The starting design is a 118-residue nanobody, modelled against an SCP domain-containing protein from Streptomyces.

Target sequence: MTSNDLLATAAQRHSADMASRDYFSHTSPDGTDPGDRITAAGYRWSTYGENIAKGQRTPADVMKSWMDSPGHRANILNCSFKEMGIGKQDSGGGPVWTQKFGAR

Starting nanobody: QVQLVESGGGLVQAGGSLRLSCAASGSISSFDGLGWYRQAPGKERELVAAITIARGPTYYADSVKGRFTISRDNAKNTVYLQMNSLKPEDTAVYYCAANSDREMKIYWGQGTQVTVSS

Residues are numbered sequentially along each chain, without an antibody numbering scheme. The nanobody sits over a short target helix that begins around Pro70. Its CDR2 loop lies along that helix, CDR3 meets the helix's start and reaches across to the target's His26, and framework residues Tyr37 and Leu47 rest against it too. Every structure and binding effect here is computed, not measured. Each round makes substitutions in the nanobody and is compared with the baseline, the best design so far.

What happens on changing asparagine 99 to glutamine? This CDR3 residue touches the target's Pro70 and hydrogen-bonds to Ser69 and the Gly71 backbone.

Prediction: The substitution is predicted to destabilize the complex, and no reliable binding pose emerges. In this design, the extra methylene may push the amide out of register with its partners.

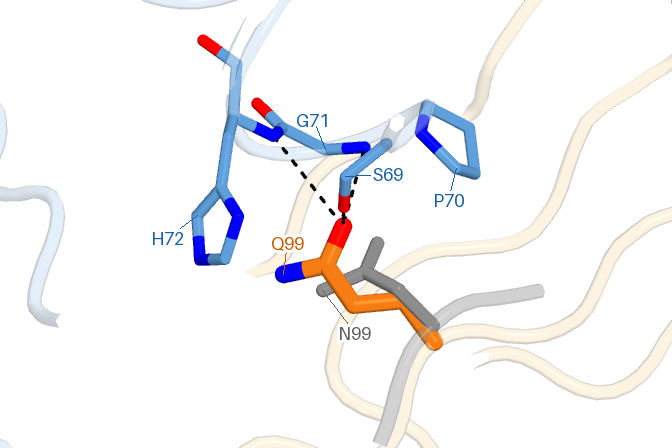
Asparagine 99 to glutamine near target Ser69, Gly71 and His72, with the old side chain gray, the new one orange and target residues blue. Here and below, any dashes link polar atoms that lie close in one sampled model; the text goes by what most predictions agree on, which may be fewer bonds.

How about asparagine 99 to serine, a shorter polar group facing the same target residues, Ser69 to Gly71?

Prediction: This is predicted to be deleterious, leaving the docking uncertain. A lone hydroxyl probably cannot bridge both of the amide's partners.

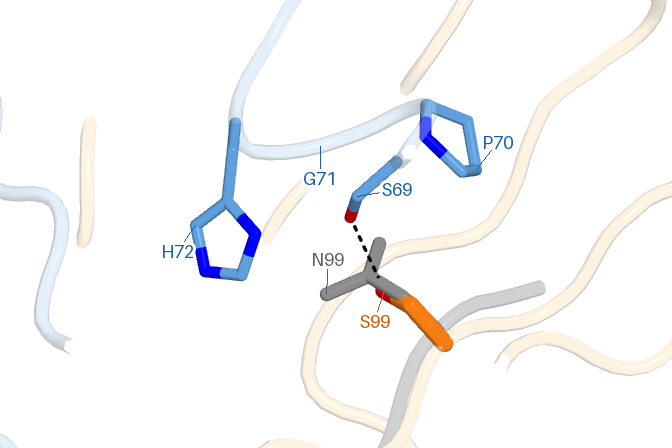
Asparagine 99 to serine, beside target Ser69, Pro70 and Gly71.

What does aspartate 101 to tryptophan do? The CDR3 aspartate hydrogen-bonds to two target histidines, His26 and His72.

Prediction: A less stable complex is predicted, with no dependable pose. The bulky indole cannot accept hydrogen bonds as a carboxylate does, and it may crowd the site.

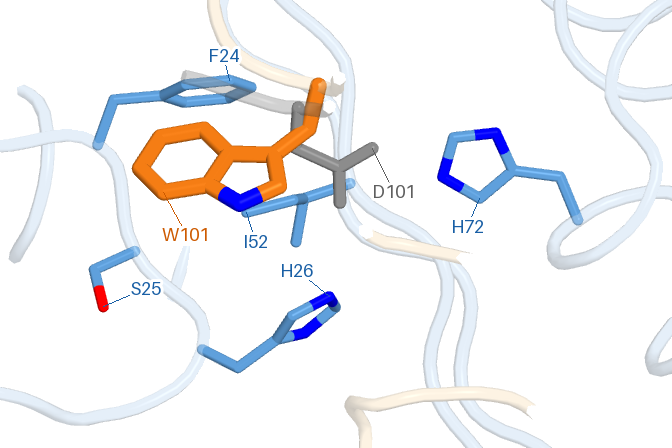
Aspartate 101 to tryptophan, with target Phe24, His26, Ile52 and His72.

In CDR2, threonine 52 rests against the target's Gly71. What follows from threonine 52 to proline?

Prediction: The substitution is predicted to be neutral, and the baseline stays. Proline keeps Gly71 and adds the target's Asn75, while nanobody Met104 loses touch with target Lys54. The gain and loss may simply cancel.

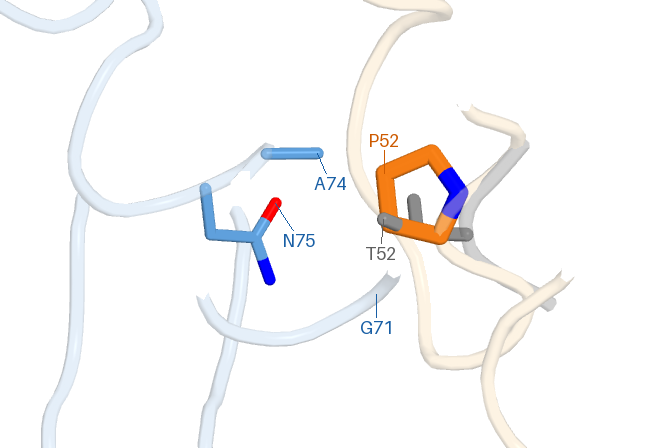
Threonine 52 to proline, next to target Gly71, Ala74 and Asn75.

What about tyrosine 59 to valine? This CDR2 ring lies across the target's Ala74, Leu77 and Asn78.

Prediction: Valine is predicted to destabilize the complex, and the nanobody cannot be placed with confidence. The side chain is probably too short to cover that surface.

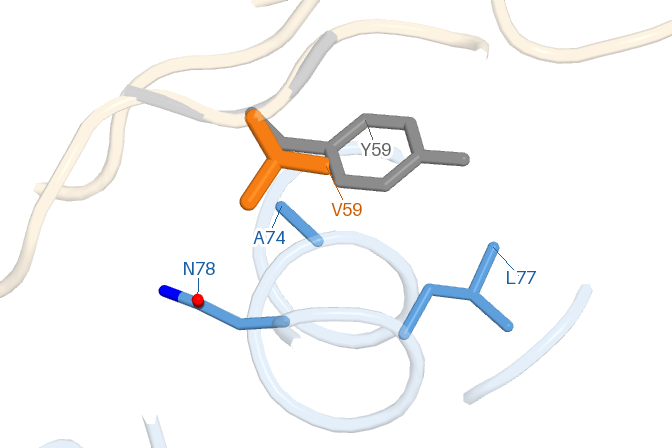
Tyrosine 59 to valine, facing target Ala74, Leu77 and Asn78.

Suppose tyrosine 59 to valine comes with aspartate 101 to threonine. How does the design fare with both the ring over target Leu77 and the partner of His26 and His72 replaced?

Prediction: The pair is predicted to be deleterious, and the pose is again unresolved. Valine was unfavorable alone, so threonine's own effect is unknown.

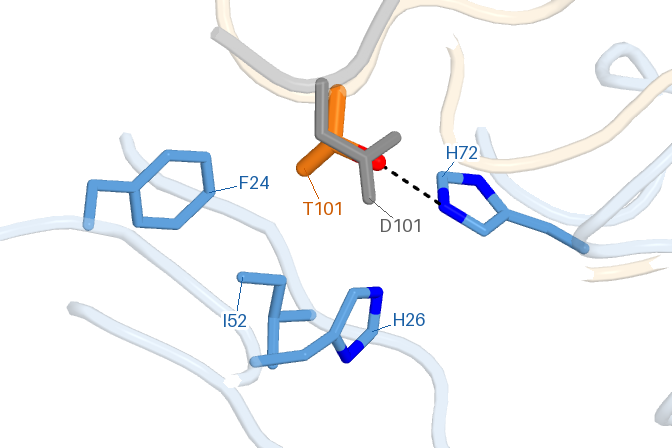
Aspartate 101 to threonine, among target Phe24, His26, Ile52 and His72.

What if tyrosine 59 to asparagine is paired with asparagine 99 to proline? The first position covers target Ala74, Leu77 and Asn78, and the second bonds to Ser69 and Gly71.

Prediction: Together they are predicted to destabilize the complex, yielding no trustworthy pose. Losing the ring's surface or the amide's hydrogen bonds could each explain it.

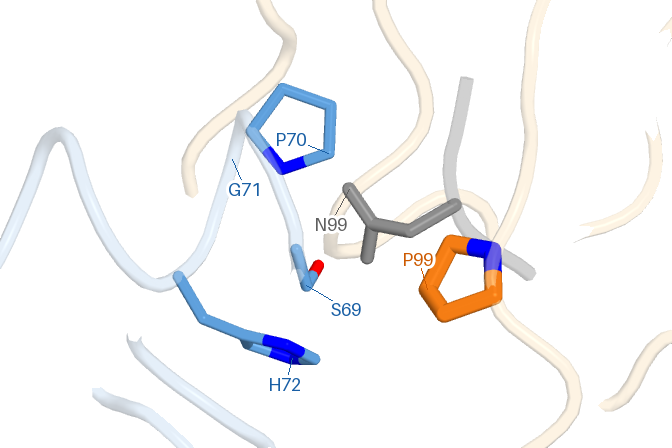
Asparagine 99 to proline, alongside target Ser69, Pro70 and Gly71.

What comes of proline 57 to tyrosine? This CDR2 proline touches the target's Phe81, and its backbone hydrogen-bonds to Asn78.

Prediction: The substitution is predicted to be strongly beneficial, and Tyr57 joins the baseline. It lies against target Ala74 and Asn78, giving up the proline's hydrogen bond and Phe81 contact. Elsewhere, nanobody Tyr37 bonds to the target's Asp68 backbone, Ala50 meets target Pro70 and Asp101 presses closer to target His26, while nanobody Leu47 and Ile106 leave target Ala74 and Asp68, respectively. A larger side chain on a freer backbone may let the whole nanobody settle differently.

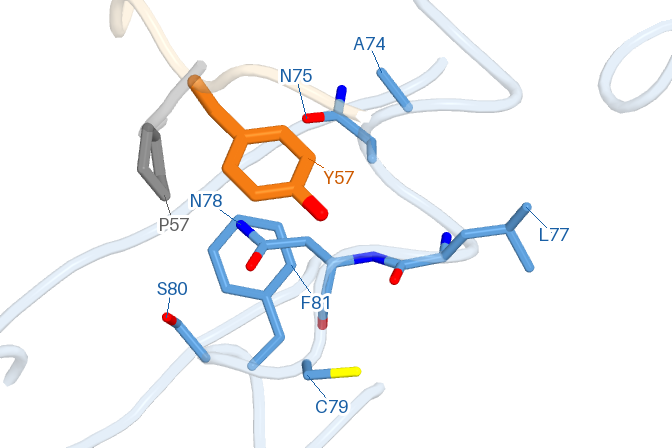
Proline 57 to tyrosine, with target Ala74, Asn78 and Phe81.

How do tyrosine 57 to aspartate and asparagine 99 to glycine fare together? The tyrosine contacts target Ala74 and Asn78, while the asparagine touches Pro70 and bonds to Ser69 and Gly71.

Prediction: A large destabilization is predicted, with no credible docking. A charge beside a partly nonpolar patch and the removal of the amide are both plausible causes.

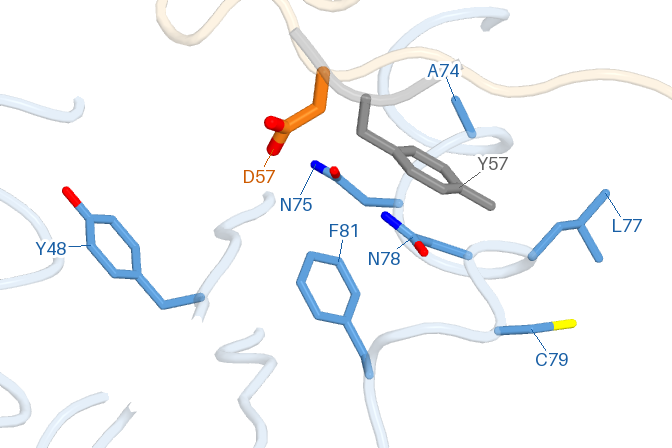
Tyrosine 57 to aspartate, near target Ala74, Asn78 and Phe81.

What about arginine 55 to lysine with arginine 102 to glycine? The first, in CDR2, leans on the target's Tyr48. The second, in CDR3, only grazes Phe24.

Prediction: This combination is predicted to be deleterious, although both positions keep roughly the same contacts. Nanobody Asp101 loses target Ile52 and its bond to His72, which now pairs with nanobody Asp32. The nanobody's Tyr57 shifts from target Ala74 toward Thr47 and Phe81. The disturbance around Asp101 may be the cost, but neither substitution can be singled out.

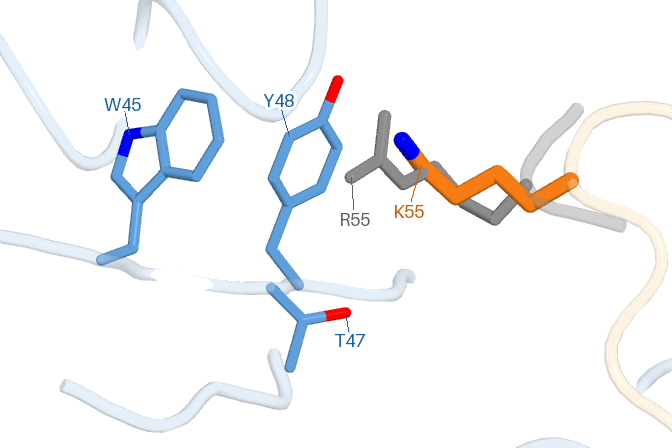
Arginine 55 to lysine, beside target Trp45, Thr47 and Tyr48.

Glycine 33, in CDR1, makes only glancing contact with the target's Pro70 and Gly71. What does glycine 33 to proline do?

Prediction: Proline is predicted to destabilize the complex severely, and no clear pose is found. Its ring may crowd the helix or forbid a backbone shape that glycine allows.

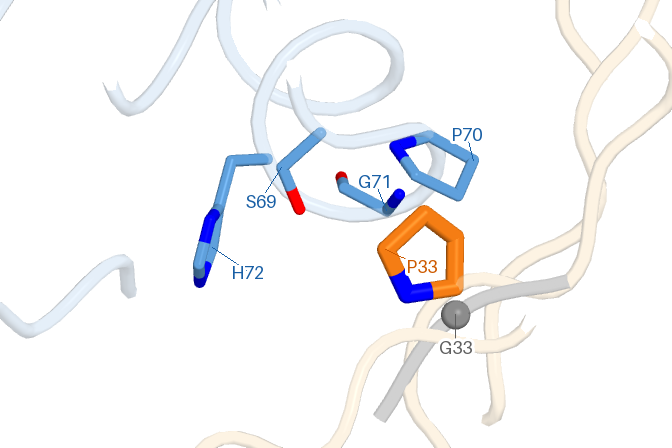
Glycine 33 to proline, laid onto the baseline's pose near target Pro70 and Gly71.

What is the effect of aspartate 101 to valine? In this baseline, the aspartate bonds to target His26 and His72 and also touches Ile52.

Prediction: The change is predicted to be deleterious. Valine nestles against target Phe24 and Ile52 but bonds to neither histidine. Among other shifts, nanobody Arg55 gains a bond to target Tyr48, and Leu47 leaves target Pro70. Nonpolar contact apparently does not repay the lost histidine bonds.

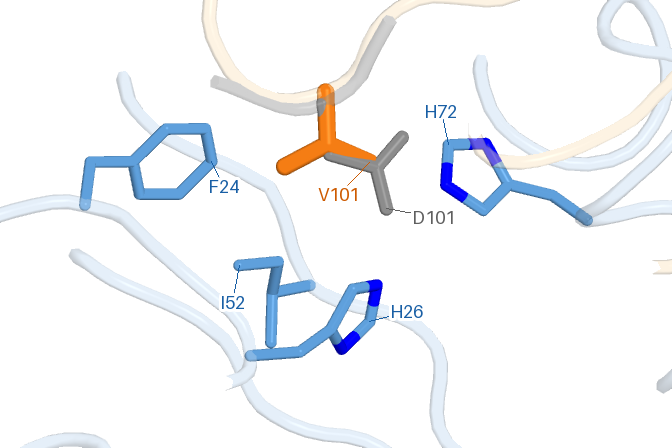
Aspartate 101 to valine, with target Phe24, His26, Ile52 and His72.

What happens with isoleucine 53 to valine plus asparagine 99 to glutamine? The CDR2 isoleucine has no lasting target contact. The asparagine touches target Pro70 and bonds to Ser69 and the Gly71 backbone.

Prediction: The pair is predicted to stabilize the complex, and both enter the baseline. Val53 remains out of steady contact. Gln99 keeps the asparagine's partners and also reaches target His72, bonding to its side chain and backbone. Nanobody Arg55 gains a bond to target Tyr48, while Asp101 sits less snugly against the histidines.

Glutamine's added reach is a tempting explanation, yet the same substitution was unfavorable in the first round. Tyr57 or Val53 may supply a setting that suits it, and this round cannot divide the credit.

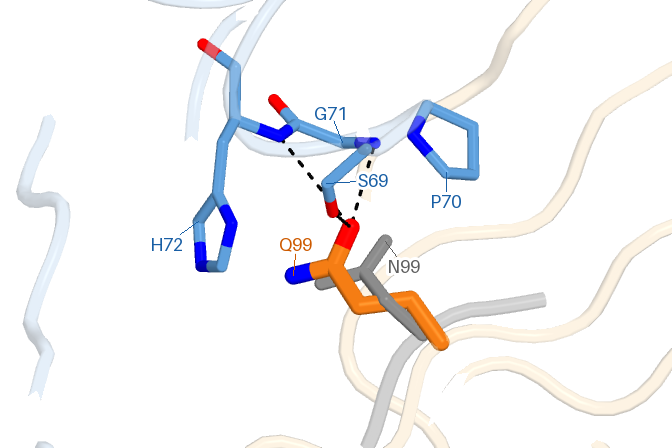
Asparagine 99 to glutamine, facing target Ser69, Pro70, Gly71 and His72.

What about tyrosine 57 to isoleucine? In the current baseline, the tyrosine touches target Phe81 and hydrogen-bonds to Thr47 and the Tyr48 backbone.

Prediction: Isoleucine is predicted to be beneficial and is carried forward. It contacts target Ala74, Asn78 and Phe81 at once, although the tyrosine's bonds disappear, as does the one from nanobody Arg55 to target Tyr48. A branched nonpolar side chain seems to fit this patch well enough to outweigh those losses.

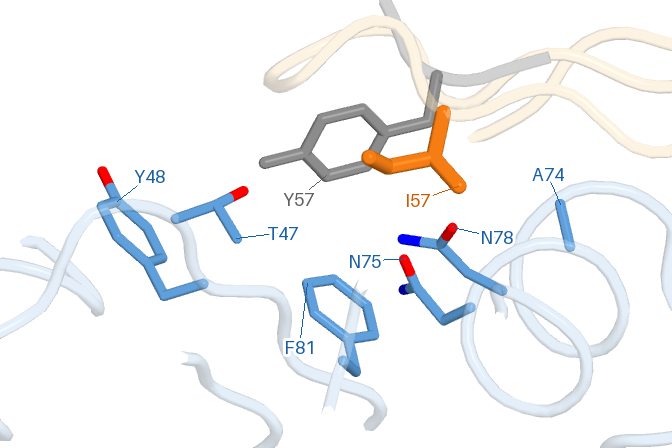
Tyrosine 57 to isoleucine, among target Thr47, Tyr48, Ala74, Asn78 and Phe81.

Isoleucine 106, in CDR3, rests on the target's Ser69. What follows from isoleucine 106 to aspartate?

Prediction: This is predicted to be strongly deleterious. The aspartate merely skims target Asp68, Ser69 and Pro70, though nanobody Gln99 adds contact with target Gly71. Lost packing and repulsion from Asp68 are likely reasons.

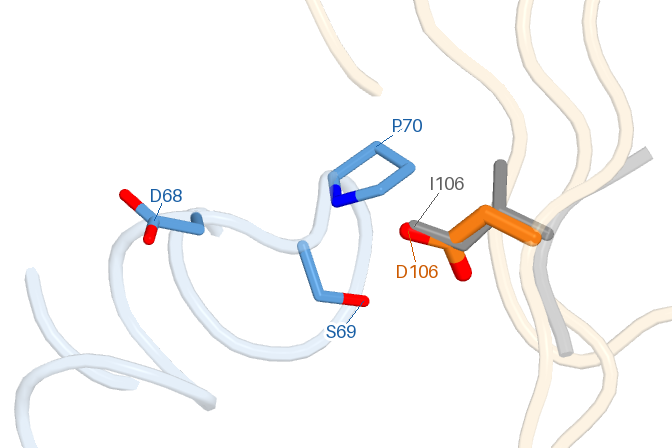
Isoleucine 106 to aspartate, next to target Asp68, Ser69 and Pro70.

How does leucine 34 to tryptophan fare alongside glutamine 99 to threonine? The CDR1 leucine only brushes target Pro70, while the glutamine touches it and bonds to Ser69, Gly71 and His72.

Prediction: The complex is predicted to be greatly destabilized. Thr99 touches target Ser69 and Pro70 without hydrogen-bonding, and Trp34 hardly engages the target. Nanobody Asp101 loses its bond to target His26, while Arg55 gains bonds to target Tyr48. The broken CDR3 network is a likely cause, though tryptophan may also strain the nanobody's core.

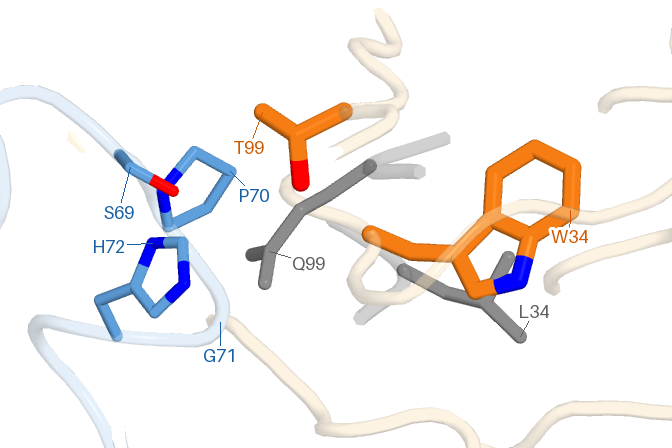
Glutamine 99 to threonine and leucine 34 to tryptophan, with target Ser69, Pro70, Gly71 and His72.

What does aspartate 101 to asparagine do? The aspartate still bonds to target His26 and His72 and touches Ile52.

Prediction: A large loss of stability is predicted. Asparagine keeps both histidine bonds and loses only the Ile52 contact, so the contacts explain little. The negative charge itself may matter, since a carboxylate is a stronger partner for histidine than a neutral amide.

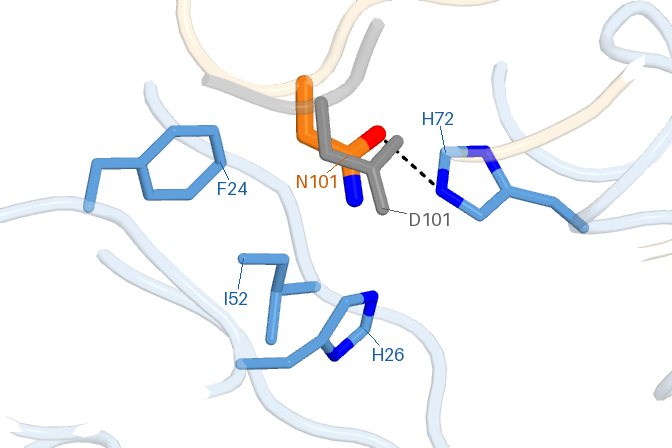
Aspartate 101 to asparagine, beside target His26, Ile52 and His72.

And aspartate 101 to leucine, facing the same target histidines and Ile52?

Prediction: Leucine is predicted to be highly deleterious, with no well-defined pose. It branches like aspartate but offers neither charge nor hydrogen bonds, which probably leaves the histidines unsatisfied.

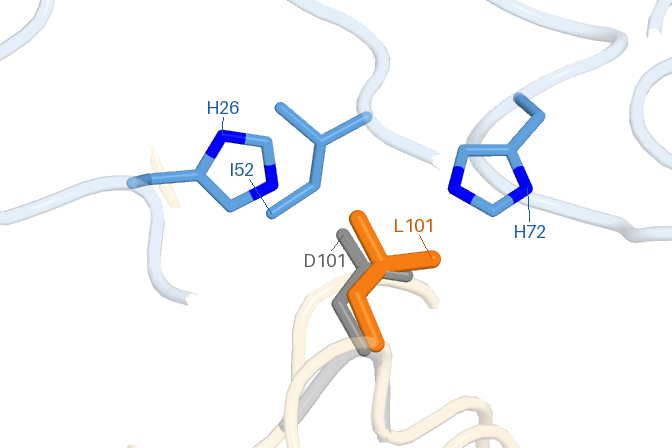
Aspartate 101 to leucine, laid onto the baseline's pose near target His26, Ile52 and His72.

What happens on changing glycine 35 to tryptophan? This CDR1 glycine lies just within reach of the target's Pro70.

Prediction: The substitution is predicted to destabilize the complex sharply, leaving the binding mode undetermined. There is probably no room for an indole between the nanobody and Pro70.

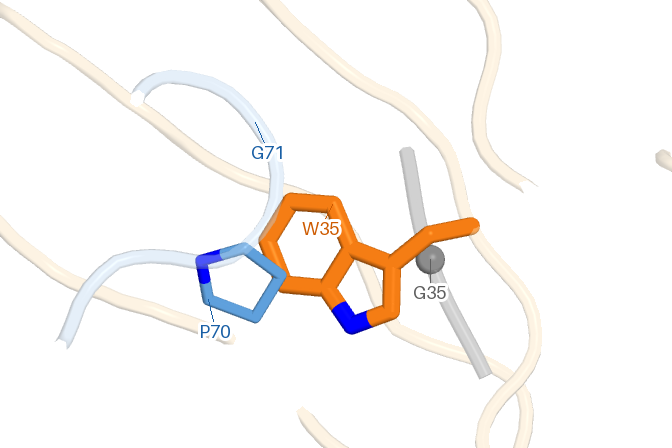
Glycine 35 to tryptophan, near target Pro70 and Gly71.

The best design overall carries isoleucine 53 to valine, proline 57 to isoleucine and asparagine 99 to glutamine. Its interface is modelled with confidence, and it is predicted to form a far more stable complex than the starting design.

Final nanobody: QVQLVESGGGLVQAGGSLRLSCAASGSISSFDGLGWYRQAPGKERELVAAITVARGITYYADSVKGRFTISRDNAKNTVYLQMNSLKPEDTAVYYCAAQSDREMKIYWGQGTQVTVSS

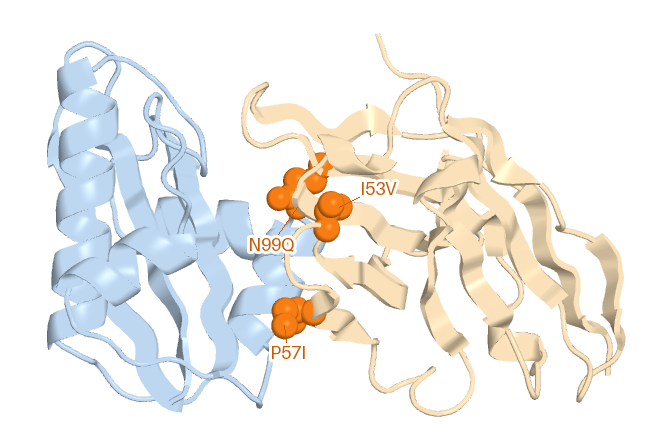
The final complex, with the target pale blue, the nanobody pale orange and the side chains that differ from the start as orange spheres.

For this target, the predictions favor a binder that wraps the short helix, with polar groups at its start and nonpolar ones along its side. In CDR3, that means aspartate at 101 for the target's His26 and His72, and an amide at 99 for Ser69 and the Gly71 backbone. Glutamine there also reaches His72, but is favored only alongside the CDR2 substitutions. In CDR2, the predictions favor isoleucine at 57 against target Ala74, Asn78 and Phe81, and tyrosine at 59 over Ala74 and Leu77. Nanobody Tyr37, Leu47 and Ala50 surround the target's Pro70, and Ile106 covers its Ser69.

The predictions argue against removing the charge at nanobody position 101, shortening 59 or 99, or placing an acid at 106 near the target's Asp68. They also favor keeping the glycines at 33 and 35, where a light touch on the target seems to leave little room for anything larger.